Student: Which surface of the target does this nanobody cover?

Tutor: The target is a GIY-YIG nuclease family protein from Pseudomonadota, and the starting nanobody covers loops presenting a tyrosine, a tryptophan, isoleucines and an aspartate. All structures and outcomes here are computed predictions, not assay measurements.

Student: Here is the target: MDLRDHAPVAIRPTGPKRAIGRSGIPSERLIPIEIIGEPTAGPKAGVVYVLKSAYGYKVGRTRNVPARMRAFGVHLPIVYTIPFCAWFDDCHEAERRYHNMFATKRINGEWFDLTDSDVEKIRMRA

And the starting binder: QVKLEESGGGSVQAGGSLRLSCAASGHTYSIYIMGWFRQVPGKEREGVARIISANGRTWYADSVRDRFTISQDNAKNTVYLQMNSLKLEDTAIYYCTLAEFPPDNPSGIRVVWGQGTQVTVSS

In silico complex, binder last:
């Protein structure tokens, strides 16, 4: 069953309180605020996206933007935005390059303690 | 199973100070983030401040920067939010949170919320 909850409300309590977290899914299912570049052909083509939250920034990749955005709306239990995503001929290599670039700011896994200036650096290199 | 115990809320006049505390128990991973969100009725929750357990790095919302300070006592698994120069717009329910990053799922995040404590600032 779809237990969105959100906000309501949030919130209550017992857990979450179902509310929260809800599917704080916006009606349009949060999408990137900006999309840089265009899809290209090739077995490695895809996007790198940046997801922003109070807990940090997730830098990830996907070859299927709509499916990934839907999955975030359903499964990610936090409030977030997605400032942008960018197309690359090799999104795995691109993601790895960004992860290496910010390795000293890594919190864990794909999550980083970035600043808005860091996000702009990712955007400019797209 | 993570539990969060919050304390320190209450009422204060504008310009005053309050200190929130949140003690955590039951978390299983060494890397976690604790902090606070707040919610004014009828509005969405917003992040206030958080601190990364392993290295002490902090983040603050712009609206509270320079007025609020988050700190941690790792021996007690407790974080504190010192709120100075309080304004009417700081009135909200403040929720302690703990976020964990399971090491076997690099993209994963898991968050536990406290029950919330009311902070009321009056003129």
């Amino acid at each position: 069953m779809d237990l969105r909850d959100h906000a309501p409300v949030a919130i209550r309590p017992t857990g979450p309180k179902r509310a929260i977290g809800r599917s704080g899914i916006p009606s349009e299912r949060l999408i990137p605020i900006e999309i840089i570049g265009e899809p290209t052909a090739g077995p490695k083509a895809g996007v790198v996206y940046v997801l922003k939250s109070a807990y940090g920034y997730k830098v990830g990749r996907t070859r299927n933007v709509p499916a990934r955005m839907r999955a975030f709306g359903v499964h990610l239990p936090i409030v977030y935005t997605i400032p942008f995503c960018a197309w690359f001929d090799d999104c795995h290599e691109a993601e790895r390059r960004y992860h290496n670039m910010f390795a000293t700011k890594r919190i864990n896994g794909e999550w980083f303690d970035l600043t808005d200036s860091d996000v702009e650096k990712i955007r400019m290199r797209a | 199973q993570v539990k969060l115990e919050e304390s320190g809320g209450g009422s204060v006049q504008a310009g005053g100070s309050l200190r929130l505390s949140c003690a955590a128990s039951g978390h299983t991973y060494s890397i976690y983030i604790m902090g606070w969100f707040r919610q004014v009725p009828g509005k969405e929750r917003e992040g206030v401040a958080r601190i990364i357990s392993a290295n002490g790095r902090t983040w603050y919302a712009d609206s509270v920067r320079d007025r609020f300070t988050i700190s941690q006592d790792n021996a007690k698994n407790t974080v504190y939010l010192q709120m100075n120069s309080l304004k009417l717009e700081d009135t909200a329910i403040y929720y302690c949170t703990l976020a964990e990053f399971p090491p076997d799922n690099p993209s994963g995040i898991r968050v536990v919320w406290g029950q919330g404590t009311q902070v009321t600032v009056s003129s």

Numbering runs sequentially along each chain, not by an antibody scheme. Each candidate mutates the incumbent, the best binder so far. What does p.Pro106Thr do?

Tutor: It scores below the start. In CDR3, proline rests against target Gly109 and makes a backbone hydrogen bond to target Glu110. Threonine keeps neither contact and the binder shifts, so proline's rigidity may shape this loop.

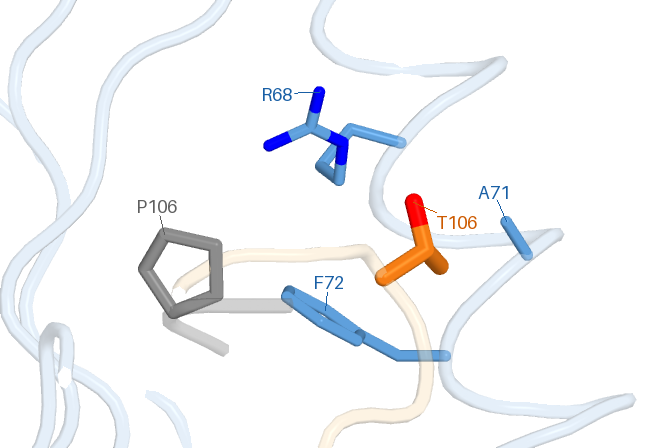
The p.Pro106Thr site, with the old side chain gray, the new orange, and target Arg68, Ala71 and Phe72 blue. Dashes in these pictures mark polar contacts in a single prediction; the description keeps to bonds found in a majority of the models.

Student: And p.Arg57Pro with p.Val111Ala?

Tutor: That is far inferior by the score. It removes a CDR2 salt bridge to target Asp113 and trims a CDR3 side chain touching target Tyr55. No reliable pose emerges, and either mutation could be responsible.

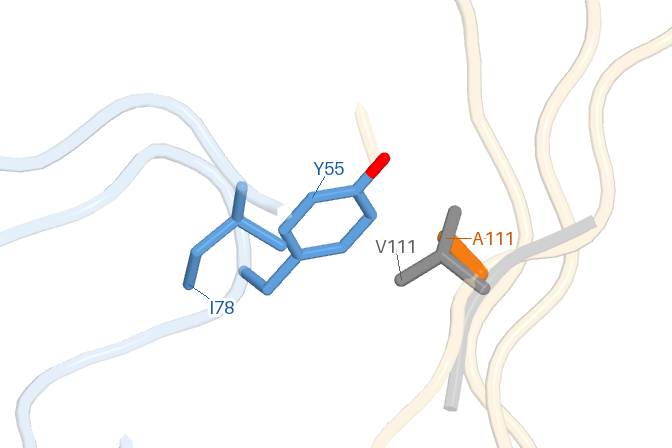
Mutation p.Val111Ala on the earlier pose, with target Tyr55 and Ile78.

Student: Suppose p.Val111Ala accompanies p.Arg50Lys?

Tutor: This also scores far below the incumbent. CDR2's Arg50 bonds to both Asp113 and the Ala54 backbone of the target. Lysine keeps the charge but may not span both partners. The placement is uncertain, and the shared valine mutation could explain both losses.

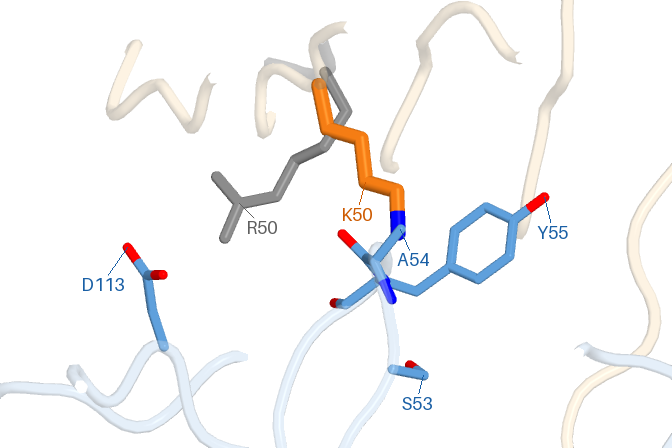
Mutation p.Arg50Lys on the earlier pose, with target Ala54, Tyr55 and Asp113.

Student: What about p.Thr97Trp plus p.Ser107Asn in CDR3?

Tutor: They score about level, so the incumbent stays. Tryptophan touches target Tyr55 without threonine's hydrogen bond. Asparagine trades a backbone bond to target Trp111 for a bond to target Lys58, and the shifted binder sheds some contacts elsewhere.

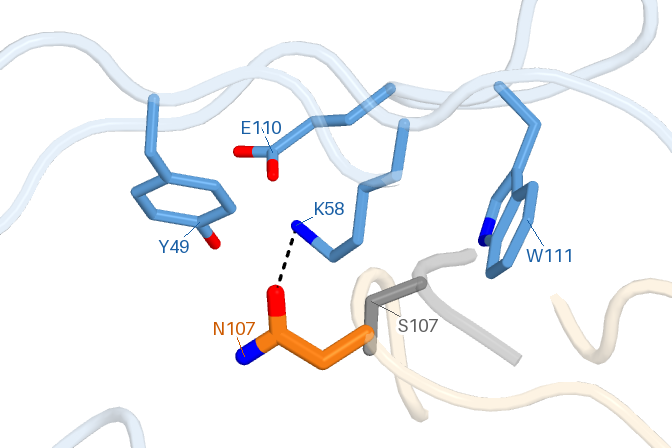
Mutation p.Ser107Asn with target Lys58, Glu110 and Trp111.

Student: And p.Phe101Ala alone?

Tutor: It is predicted to weaken binding. This CDR3 ring lies against target Ile107, Asn108 and Trp111. Alanine gives no dependable pose, presumably because a methyl group cannot cover that surface.

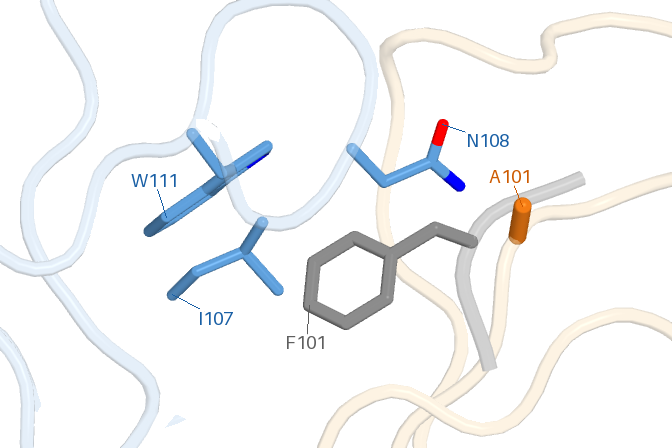
Target Ile107, Asn108 and Trp111 around p.Phe101Ala.

Student: How about p.Phe101Leu with p.Gly108Asp?

Tutor: The pair scores below the incumbent, with no trustworthy pose. Leucine may be a poor substitute for a flat ring, or aspartate may intrude where glycine grazes target Trp111.

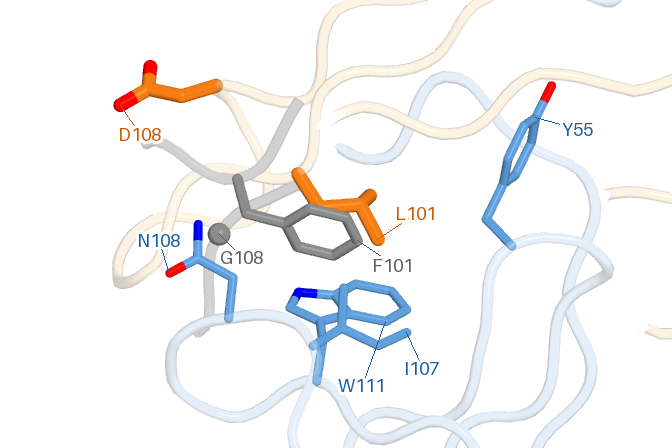
Mutations p.Phe101Leu and p.Gly108Asp with target Tyr55, Ile107, Asn108 and Trp111.

Student: And p.Ser107Asp with p.Gly108Ala?

Tutor: Predicted binding hardly changes. Aspartate gains a bond to target Glu110's backbone but sits near its negative side chain, while binder Pro106 loses its bond there; these effects may cancel. Alanine only brushes target Trp111.

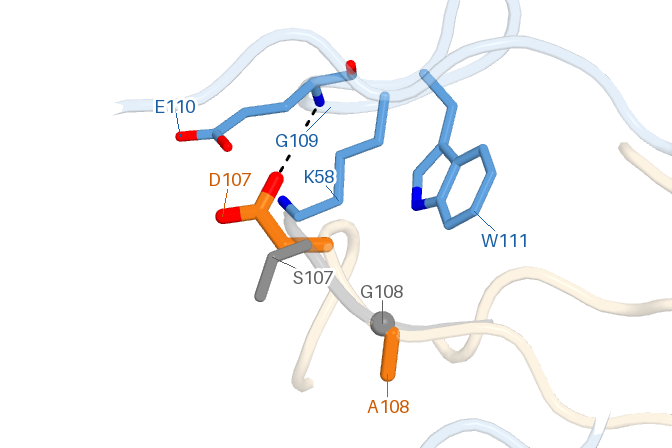
Mutations p.Ser107Asp and p.Gly108Ala with target Glu110 and Trp111.

Student: What if p.Ser107Asp comes with p.Ser53Thr?

Tutor: Another approximate tie, so the start remains the incumbent. Aspartate now forms a salt bridge with target Lys58, perhaps offset by repulsion from target Glu110. CDR2 position 53 has no lasting contact either way.

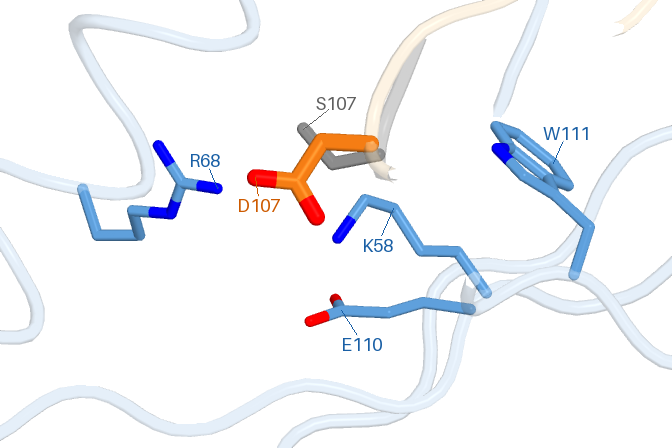
Target Lys58, Glu110 and Trp111 around p.Ser107Asp.

Student: How do p.Thr97Pro and p.Ile109Thr fare?

Tutor: They are predicted to weaken binding greatly, leaving the pose unresolved. Proline lacks the hydroxyl for bonding to target Tyr55, and threonine puts a smaller, polar group where isoleucine nestles among target Tyr55, Ile78 and Trp111. Either could be costly.

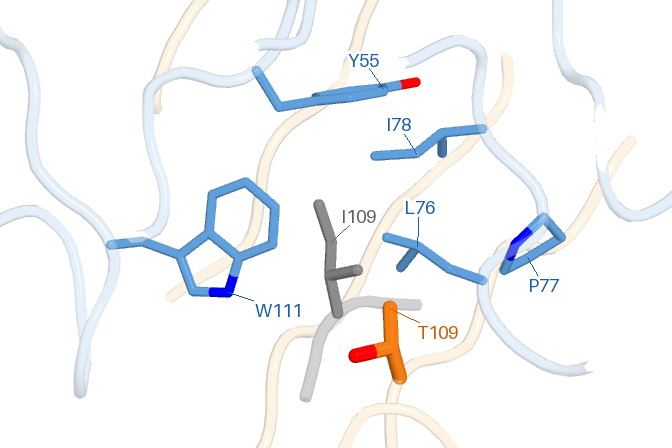
Mutation p.Ile109Thr with target Tyr55, Ile78 and Trp111.

Student: And p.Arg50Tyr?

Tutor: It is inferior by the score, without a convincing pose. Tyrosine cannot replace the salt bridge to target Asp113, and this single mutation suggests the arginine itself matters.

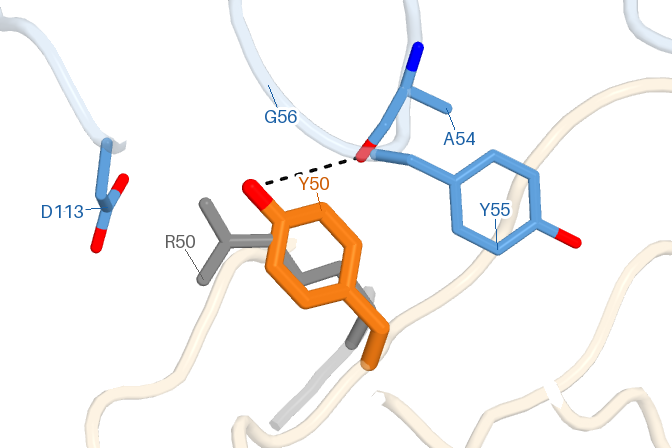
Target Ala54, Tyr55 and Asp113 around p.Arg50Tyr.

Student: What about p.Ile31Thr with p.Ile52Asn?

Tutor: This candidate scores above the start and becomes the incumbent. As the binder shifts, CDR1 position 31 moves from target Asn108 to target Ile107. In CDR2, asparagine hydrogen-bonds to target Asp113, which isoleucine merely touches. A polar partner plausibly suits that carboxylate, though neither mutation can take sole credit.

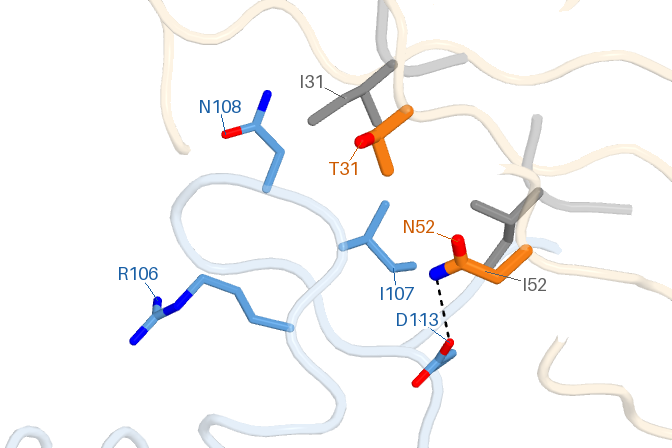
Mutations p.Ile52Asn and p.Ile31Thr with target Ile107, Asn108 and Asp113.

Student: And p.Arg57His?

Tutor: It scores about the same and is not kept. Histidine replaces the salt bridge to target Asp113 with a hydrogen bond, but avoids arginine's positive charge beside target Lys105, possibly an even trade.

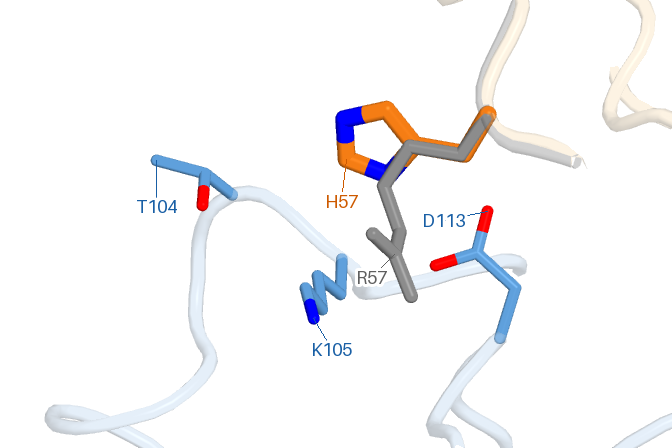
Mutation p.Arg57His with target Lys105 and Asp113.

Student: What of p.Arg57Gly with p.Pro102Arg?

Tutor: They score below the incumbent. Glycine gives up the salt bridge and scarcely reaches target Asp113. The new CDR3 arginine, replacing a proline without stable contacts, only skims target Asn108 and probably compensates little.

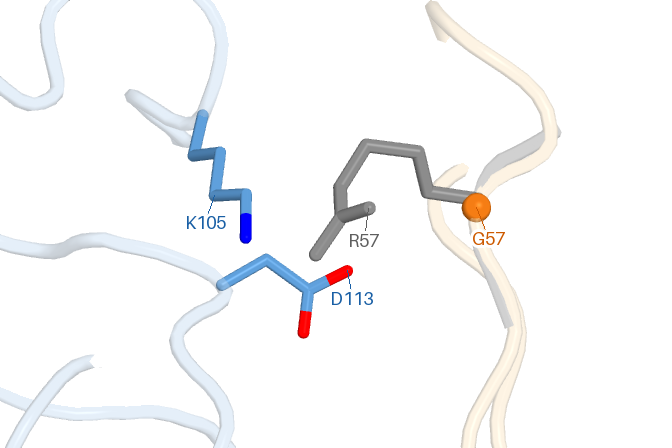
Target Lys105 and Asp113 beside p.Arg57Gly.

Student: And p.Pro103Ala with p.Ser107Trp?

Tutor: The pair is superior by the score, and both carry forward. The incumbent's Ser107 bonds to target Lys58; tryptophan instead lies against the target's helical Ala71, Phe72 and His75 in a shifted pose. Position 103 still just grazes target Asn108. The added aromatic packing is a plausible cause, though it is not isolated.

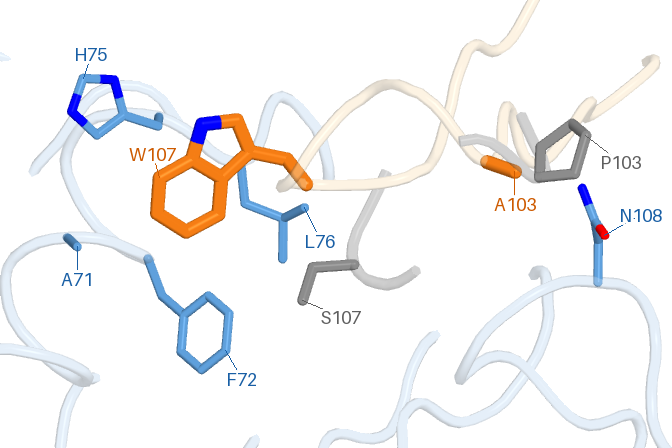
Mutations p.Ser107Trp and p.Pro103Ala with target Ala71, Phe72, His75 and Asn108.

Student: How about p.Asn52Glu with p.Thr97Asn?

Tutor: They are predicted to weaken binding. Glutamate replaces a hydrogen bond to target Asp113 with a like charge. Asparagine bonds to target Tyr55, which threonine hardly touches in this incumbent, but repulsion may outweigh that gain.

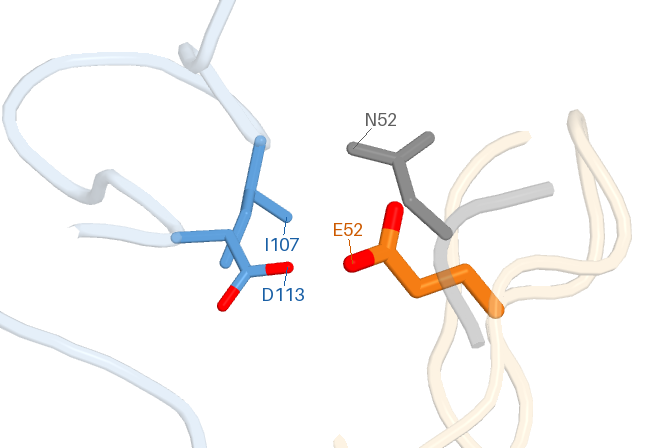
Mutation p.Asn52Glu with target Ile107 and Asp113.

Student: And p.Arg57Asp with p.Gly108Trp?

Tutor: That candidate scores far below the incumbent and cannot be placed reliably. Aspartate could repel target Asp113, arginine's salt-bridge partner. Tryptophan could crowd the spot where glycine's backbone now bonds to target Trp111.

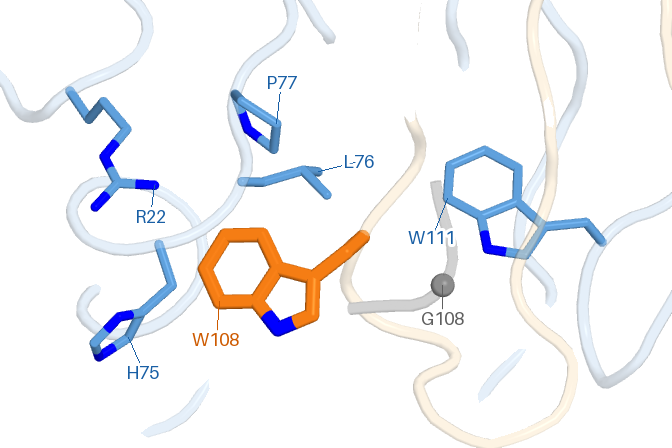
Mutation p.Gly108Trp on the earlier pose, with target His75, Leu76, Pro77 and Trp111.

Student: What does p.Gly35Val do?

Tutor: It is predicted to strengthen binding and is kept. This CDR1 glycine makes no consistent contact, whereas valine reaches target Tyr55. The pose adjusts, and binder Ile33 and Thr97 regain their contacts with that ring, suggesting that valine fills a gap beside it.

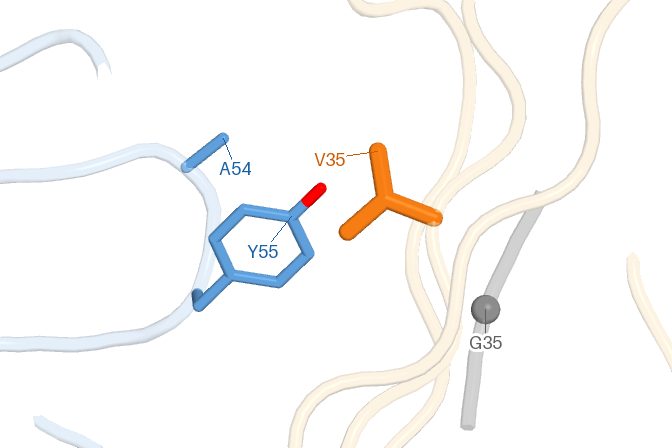
Target Ala54 and Tyr55 beside p.Gly35Val.

Student: And p.Gly108His with p.Val111Ile?

Tutor: They are far inferior by the score. Histidine loses glycine's backbone bond to target Trp111. Isoleucine keeps target Tyr55 and adds target Ile78, but the binder shifts, its Arg50 losing the salt bridge and its Ile109 leaving the tyrosine. Added bulk at either position may be responsible.

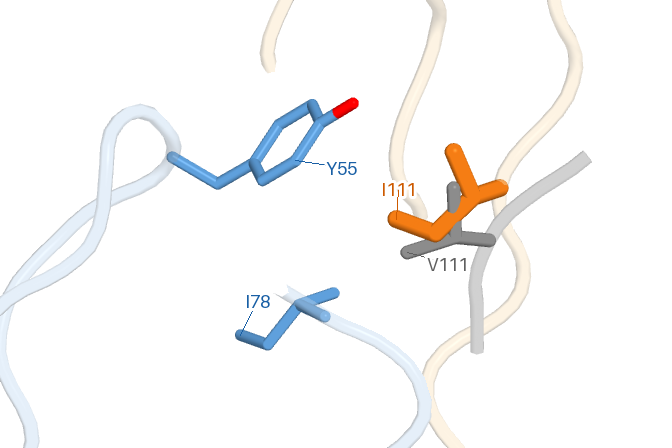
Mutation p.Val111Ile with target Tyr55 and Ile78.

Student: Which design is best overall?

Tutor: The one carrying p.Ile31Thr, p.Gly35Val, p.Ile52Asn, p.Pro103Ala and p.Ser107Trp. It scores far above the start, with a confidently predicted interface.

Its sequence is: QVKLEESGGGSVQAGGSLRLSCAASGHTYSTYIMVWFRQVPGKEREGVARINSANGRTWYADSVRDRFTISQDNAKNTVYLQMNSLKLEDTAIYYCTLAEFPADNPWGIRVVWGQGTQVTVSS

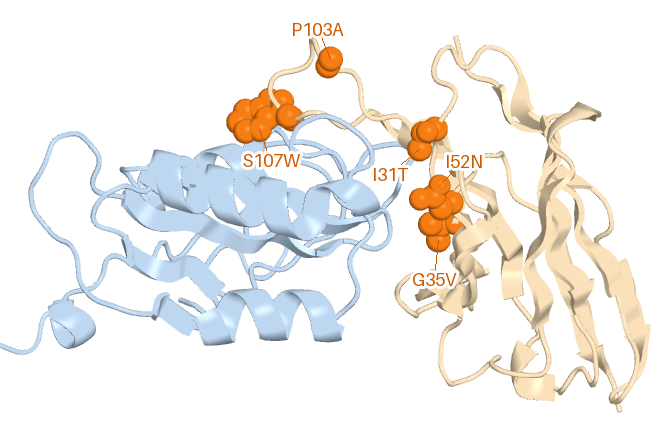
The final complex, with the target pale blue, the binder pale orange and the mutated side chains as orange spheres.

Student: So what does this target want from a binder?

Tutor: The predictions favor enclosing target Tyr55 with the binder's hydrophobic Ile33, Val35, Phe37, Ala99, Ile109 and Val111, plus a hydrogen bond from its Thr97. They favor aromatic rings in CDR3: Phe101 against target Tyr55, Ile107 and Trp111, and binder Trp107 against the helical patch around target Phe72. Target Asp113 is best met by positive charges and hydrogen-bond donors from CDR2: Arg50, Asn52, and arginine or histidine at 57.

They disfavor the replacements seen for binder Arg50, Phe101 and Pro106. Less certainly, because those mutations come in pairs, they argue against acids facing target Asp113, smaller side chains at binder positions 109 and 111, and anything larger than alanine at binder position 108.